# A helical minibinder on the surface of ribonuclease VapC

The starting design was a 90-residue helical minibinder set against ribonuclease VapC from Actinomycetes.

Target sequence: MSRWYLDTSAALKLLVEEAESTALAQAIDDESPRLAASWLLETELRRASNRDPELTQHKVSEFLDGISLYEVPASLFREAGLLPGPNLRSLDALHLATAVRLGVDALVAYDLRLQSAARAVGVHVIAPA

Starting design: GITTEEFAYIQFQIEDAEEFKKYTKEQQEFILKLAERMLNDIDYDVDYALGKITEEEDDEYYAETEEETQRLIKEFGEKGEKMKEEVKNQ

Here is the predicted structure of the unmutated complex.
């Protein structure tokens, strides 16, 4: 069974209607992957809930029940600092470092800078649209 | 930025891990400083993910804020190699 890592933008497309939401949901239905993310995702989504009235804390909790969340240990910060690529935001570096550590079959990412960094380290990127 | 309560939650996860307990106090303090610095971008990351940040705004934010963060990340990478050598020699 494939393991797909979700960055924050991908998770939000599953929680809030956006242009790519239907395609992403369909890809997940078709492949039935195990969905993985970092514990950082929970913090990010709950902050997003405070900013978007369509995104309730209840929806976030139900979504996270279906996601395998992985710890953010001290060594992850070092690995994030060793990732190649200028312009990679610090939190995206942590997400990518987690995906690398997990050996995921794909990273679901829509940000071009994150996509480029992921490809540079050999992580397969998908962005259903 | 990240609130004290939110960072305390992440800090707990960092400190509870066996690998963290093996670092010296100086190394532990450095790791937590770096983590807090990187996590201070959390509100920005959320706004970006919600589509509230243009590419031009993102370029400006990165240019203004990332230099210090990248310096600390590189410094930790170098200290991380020393930490691995110290553990290996114990």

All structures were computed, and every effect on binding was judged from how a structure prediction model rated the interface, without any measurement.

The binder's third helix ran through the middle of the site. Its Met38 lay against the target's Phe77, Ser90 and Leu94, its Ile42 and Val46 lay along the target helix bearing Glu44 and Arg47, and its Asp43 formed salt bridges with the target's Arg47 and Arg51. The first helix reached the target's Trp39, while the fourth stretched from the target's Arg89 and Arg113 to Arg78.

A script chose the mutations. Each mutant was made from the current lead, the best design up to that point, and was compared with it.

## The flank from Arg78 to Ser90 of the target

The first mutant, Phe76Val, changed a fourth-helix residue that rested on the target's Arg78. Predicted binding was about the same, and the starting design remained the lead. Valine still reached Arg78, and the binder's Phe20 came against the target's Ala74. A large aromatic ring was apparently not required here.

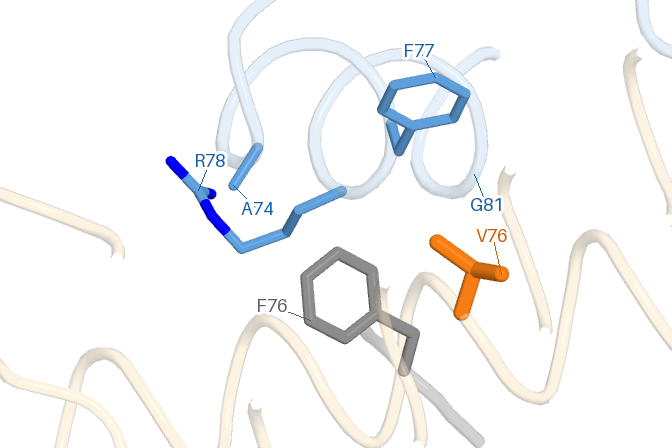
Phe76Val beside the target's Ala74, Phe77, Arg78 and Gly81, with the old side chain in gray, the new one in orange and target residues in blue. Dashes in these pictures mark polar contacts in a single prediction; only those that persist from model to model count as bonds in the text.

Asp41Asn replaced a third-helix carboxylate that only grazed the target's Ser90 and Leu91. This mutant was a better predicted binder and became the current lead. Asparagine made equally little contact, but the binder's Glu66 gained hydrogen bonds to the side chain and backbone of the target's Ser90, and its Gln70 bonded to the backbone of the target's Leu88. The binder's Tyr62 lost its hydrogen bond to the backbone of the target's Asn87. Removing a negative charge may have made it easier for the acidic Glu66 to approach Ser90.

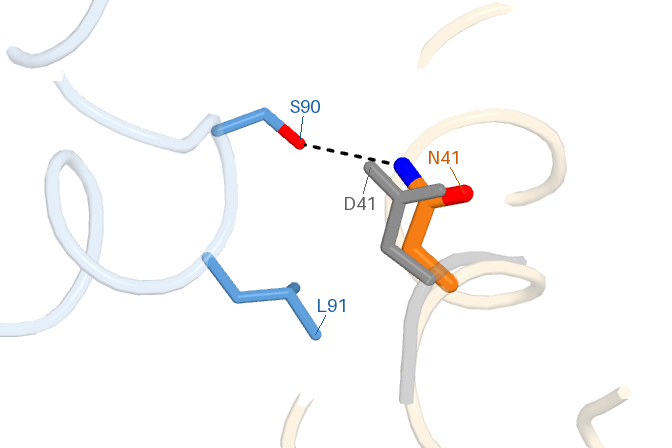
Asp41Asn with the target's Ser90 and Leu91.

Tyr44Glu put an acid in place of a third-helix ring at the fringe of the target's Arg89. Predicted affinity hardly moved, and the mutation was not kept. The glutamate found no lasting partner on the target, so placing an opposite charge near an arginine was not enough to create a salt bridge.

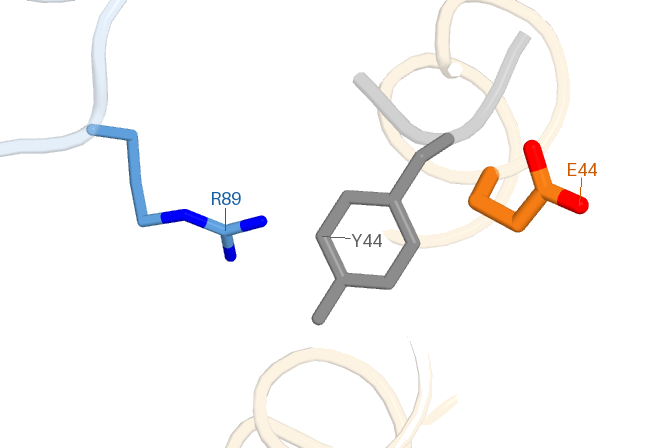
Tyr44Glu with the target's Arg89.

Glu36Lys and Ile73Met were made together. Glu36, in the third helix, had no regular contact with the target, whereas Ile73, in the fourth, lay on the target's Gly81 and Ser90. Predicted binding was stronger, and both mutations were carried forward. Lys36 stayed clear of the target, Met73 kept the old contacts and added the target's Ala80, and the binder's Glu81 formed a salt bridge with the target's Arg78. The longer, flexible methionine may have covered this patch of small residues better, but its effect could not be separated from that of the charge reversal.

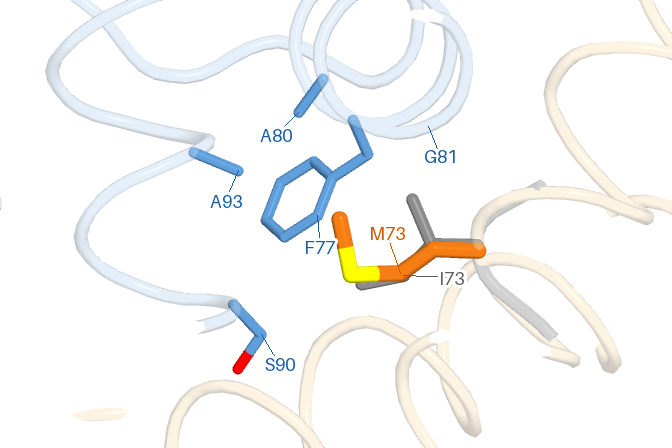
Ile73Met among the target's Phe77, Ala80, Gly81, Ser90 and Ala93.

Asp58His exchanged a fourth-helix residue that formed salt bridges with the target's Arg89 and Arg113. Predicted affinity rose, making this the current lead. Histidine lay against Arg89 and hydrogen-bonded to it. Elsewhere, the binder's Glu19 paired with the target's Arg78 and its Lys52 bonded to the backbone of the target's Arg51, while its Tyr48 left the target's Arg89 and Asp111. Exposed salt bridges often contribute little because water competes for both charges, which may be why these could be given up.

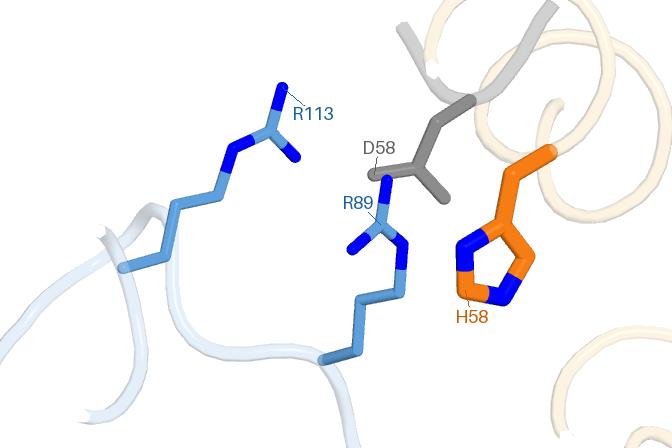
Asp58His with the target's Arg89 and Arg113.

## The rim at Trp39, Arg89 and Arg78 of the target

Ile10Glu changed a first-helix residue that had no persistent contact with the target. The mutant scored above the current lead and replaced it. Glu10 lay against the target's Trp39, and the binder shifted its position. Its Phe7 settled on the target's Trp39 and Leu40, its Ile2 took over from Gly1 a backbone hydrogen bond to the target's Arg47, and its Glu6 lost the salt bridge to that arginine. Glutamate can lay its methylene groups on a ring while keeping its charge in water, although the gain may have owed as much to the repositioning.

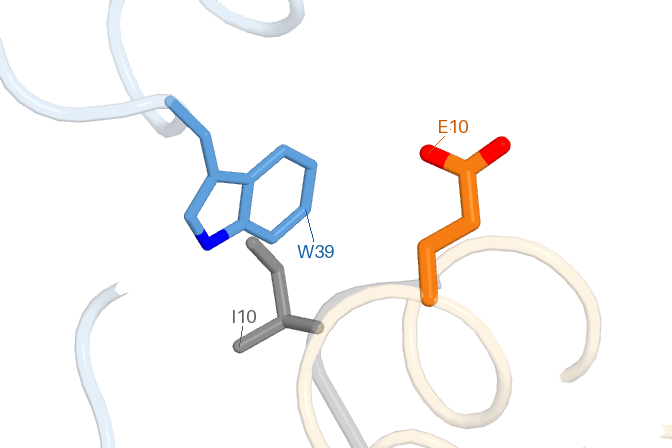
Ile10Glu with the target's Trp39.

His58Tyr returned to the binder residue that was hydrogen-bonded to the target's Arg89. The two designs scored about level, so histidine stayed. Tyrosine only brushed Arg89. Since it matched histidine without the hydrogen bond, the earlier gain at this position probably came more from removing aspartate than from that particular bond.

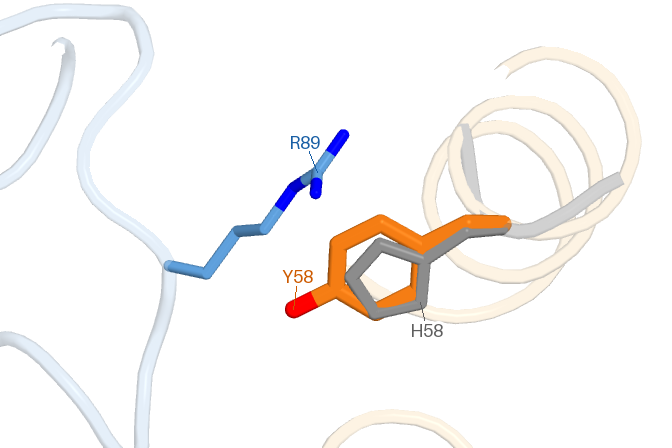
His58Tyr with the target's Arg89.

Phe7Leu altered the first-helix ring lying across the target's Trp39, Leu40 and Thr43. It was computed to be neutral and was not adopted. Leucine reached only Trp39, but the binder's Ile2 moved onto the target's Thr43 and Arg46, perhaps compensating for the smaller side chain.

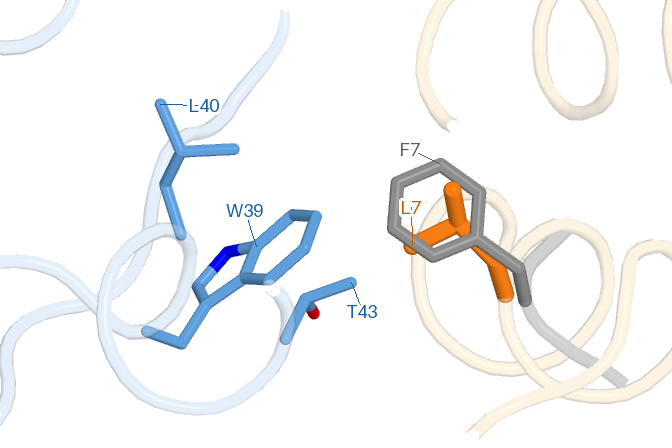
Phe7Leu with the target's Trp39, Leu40 and Thr43.

Gly77Leu added a side chain in the fourth helix, where the binder's backbone was hydrogen-bonded to the target's Arg78. Predicted affinity fell sharply, and glycine was retained. Leucine lay against Arg78, but the backbone bond was gone, as were more distant contacts such as the hydrogen bond from the binder's Gln11 to the target's Trp39. Glycine probably allowed a close approach that leucine blocked, disturbing the fit across the site.

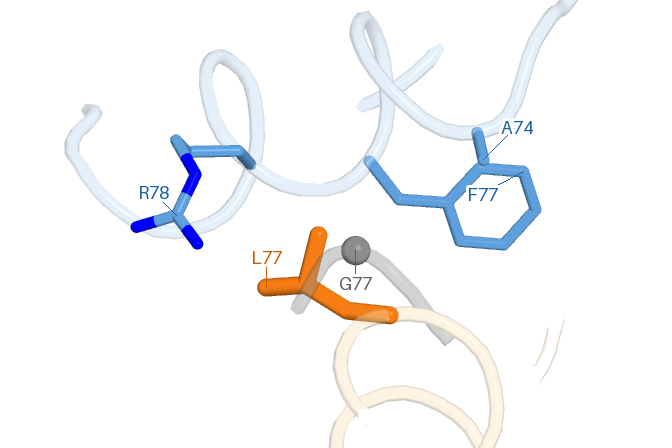
Gly77Leu with the target's Ala74, Phe77 and Arg78.

## Around Leu91, Arg47 and Ser90 of the target

Asp45Asn neutralized a third-helix residue in marginal contact with the target's Leu91. Predicted binding was essentially unchanged, and the current lead stood. Asparagine was just as peripheral, and no other contacts changed. Unlike the same substitution at binder position 41, it brought no new hydrogen bonds among its neighbors.

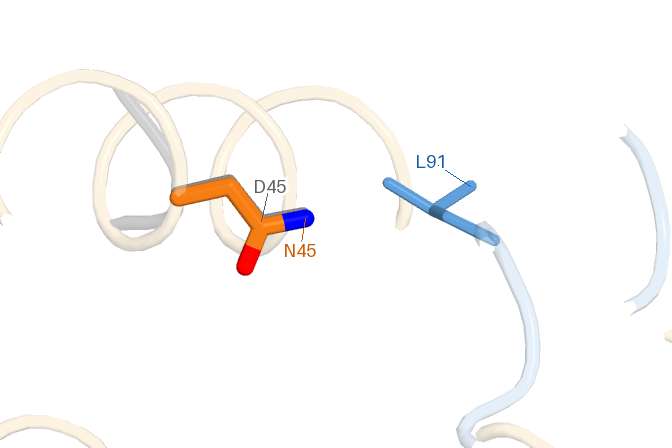
Asp45Asn with the target's Leu91.

Near the binder's N-terminus, Ile2Met changed a residue that leaned on the target's Arg47 and bonded to it through the backbone. The mutant was neither a better nor a poorer predicted binder and was set aside. Methionine lost the packing but kept the hydrogen bond, suggesting that the exact side chain mattered little.

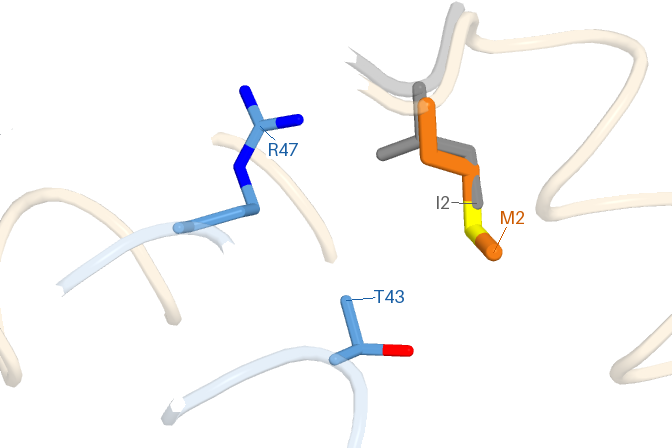
Ile2Met with the target's Thr43 and Arg47.

Thr69Asp introduced a charge where the fourth helix skimmed the target's Ser90. Predicted affinity held steady, and threonine stayed. Aspartate made similarly faint contact. The binder's Glu66 lost its hydrogen bond to the Ser90 side chain while its Leu50 gained contact with the target's Leu12, changes that may have offset each other.

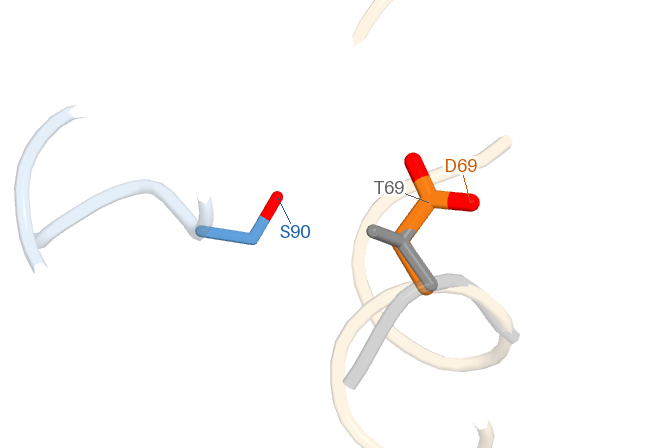
Thr69Asp with the target's Ser90.

Asp43Glu was combined with Met73Tyr. The binder's Asp43 had paired with the target's Arg47 and Arg51, and its Met73 by now rested on the target's Phe77, Ser90 and Leu94. The mutant scored on a par with the current lead, and neither mutation was kept. Glu43 paired only with Arg47, while Tyr73 covered the same residues as methionine. That patch seemed to accept either large side chain, although opposing effects of the two mutations could not be excluded.

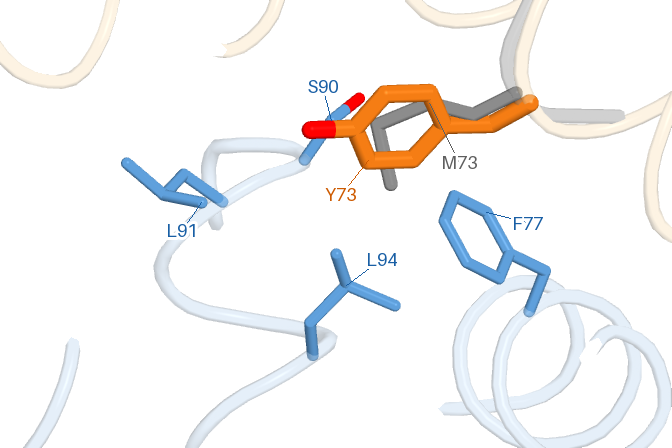
Met73Tyr among the target's Phe77, Ser90, Leu91 and Leu94.

## The surface under the third helix and its borders

Gln13Tyr, Ile42Arg and Asp59Glu came as one mutant. Gln13, in a binder loop, had been hydrogen-bonded to the target's Glu71, Ile42 had sat on the target's Thr43 and Glu44, and Asp59 had formed salt bridges with the target's Arg89 and Arg113. Predicted binding was much weaker, and all three were discarded. Tyr13 and Glu59 preserved their predecessors' polar contacts. Arg42 lay against the target's Glu44 and Leu91 and bonded to its His95, while the binder's Val46 and Leu50 lost touch with the target's Ala48. A long, charged side chain in the center of the interface was the likeliest cause, since it could have displaced the third helix, but it was not tested alone.

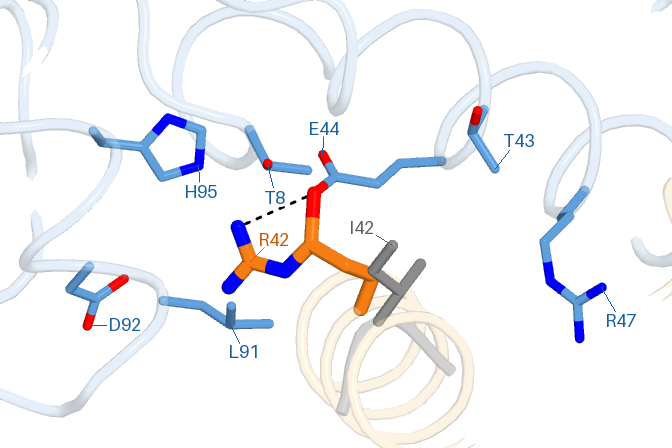
Ile42Arg among the target's Thr43, Glu44, Arg47, Leu91, Asp92 and His95.

Ile31Leu, Asp43Tyr and Ala49Leu all fell in the third helix. In the current lead, Ile31 had no stable target contact, Asp43 paired with the target's Arg47 and Arg51, and Ala49 scarcely reached the target's Leu12 and Glu18. The combination was computed to be favorable and became the lead. Leu31 remained off the target, Tyr43 lay against Arg47, and Leu49 covered the target's Thr8, Ser9 and Leu12. The binder's Asp47 picked up a salt bridge to the target's Arg47. Leucine plausibly filled space that alanine had left open while Asp47 made up for the lost charge, though no single mutation could be credited.

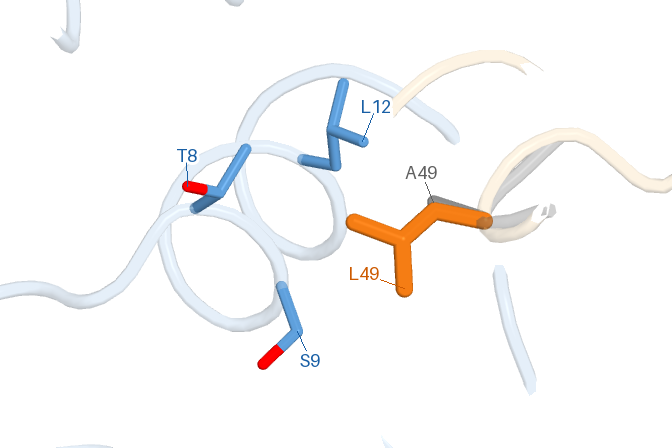
Ala49Leu with the target's Thr8, Ser9 and Leu12.

Gln70Glu placed a charge on a fourth-helix residue that lightly touched the target's Leu88 and Ser90. It made no appreciable difference to predicted affinity, and glutamine was retained. Glutamate only grazed Ser90, so the position probably contributed little in either form.

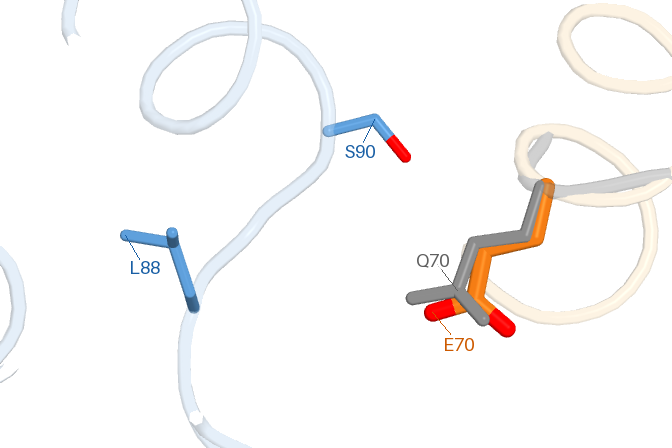
Gln70Glu with the target's Leu88 and Ser90.

## The interface as a whole

The best design carried Ile10Glu, Ile31Leu, Glu36Lys, Asp41Asn, Asp43Tyr, Ala49Leu, Asp58His and Ile73Met. It was a far better predicted binder than the starting design, and its interface was modelled with confidence.

Final design: GITTEEFAYEQFQIEDAEEFKKYTKEQQEFLLKLAKRMLNNIYYDVDYLLGKITEEEHDEYYAETEEETQRLMKEFGEKGEKMKEEVKNQ

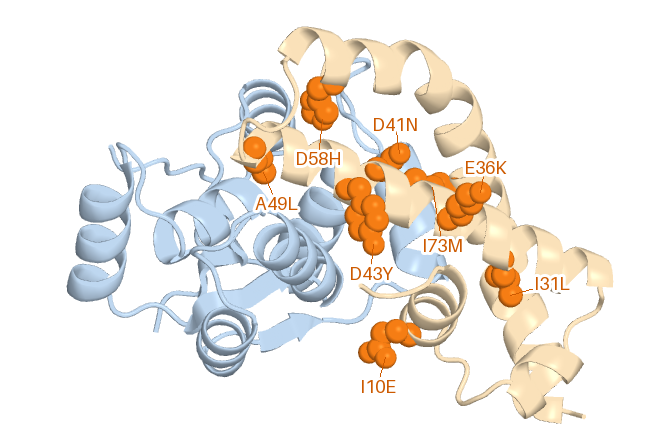
The whole final complex, with the target in pale blue, the binder in pale orange and the side chains that differ from the start as orange spheres.

The predictions favored a nonpolar stripe along the binder's third helix. Met38, Ile42 and Val46 covered the target's surface from Phe77 and Leu91 to Ala48, and Leu49 and Leu50 extended the stripe to the target's Leu12 and Arg51. Beside it, a large side chain such as methionine at binder position 73 lay over the target's Phe77 and Leu94. The target's Trp39 was met by phenylalanine or leucine at binder position 7, together with Glu10 and Gln11.

Around this core, the favored designs paired the binder's Asp47, Asp59 and Glu81 with target arginines and hydrogen-bonded its Glu66 to the target's Ser90. Yet acidic residues were not preferred everywhere: asparagine scored above aspartate at binder position 41, as did histidine at 58, where tyrosine served about equally well. Binder positions 2, 44, 45, 69, 70 and 76 were indifferent to the substitutions tried. The predictions argued most strongly against bulk at binder position 77, where glycine let the backbone reach the target's Arg78, and, less certainly, against a long, charged side chain in place of the binder's Ile42.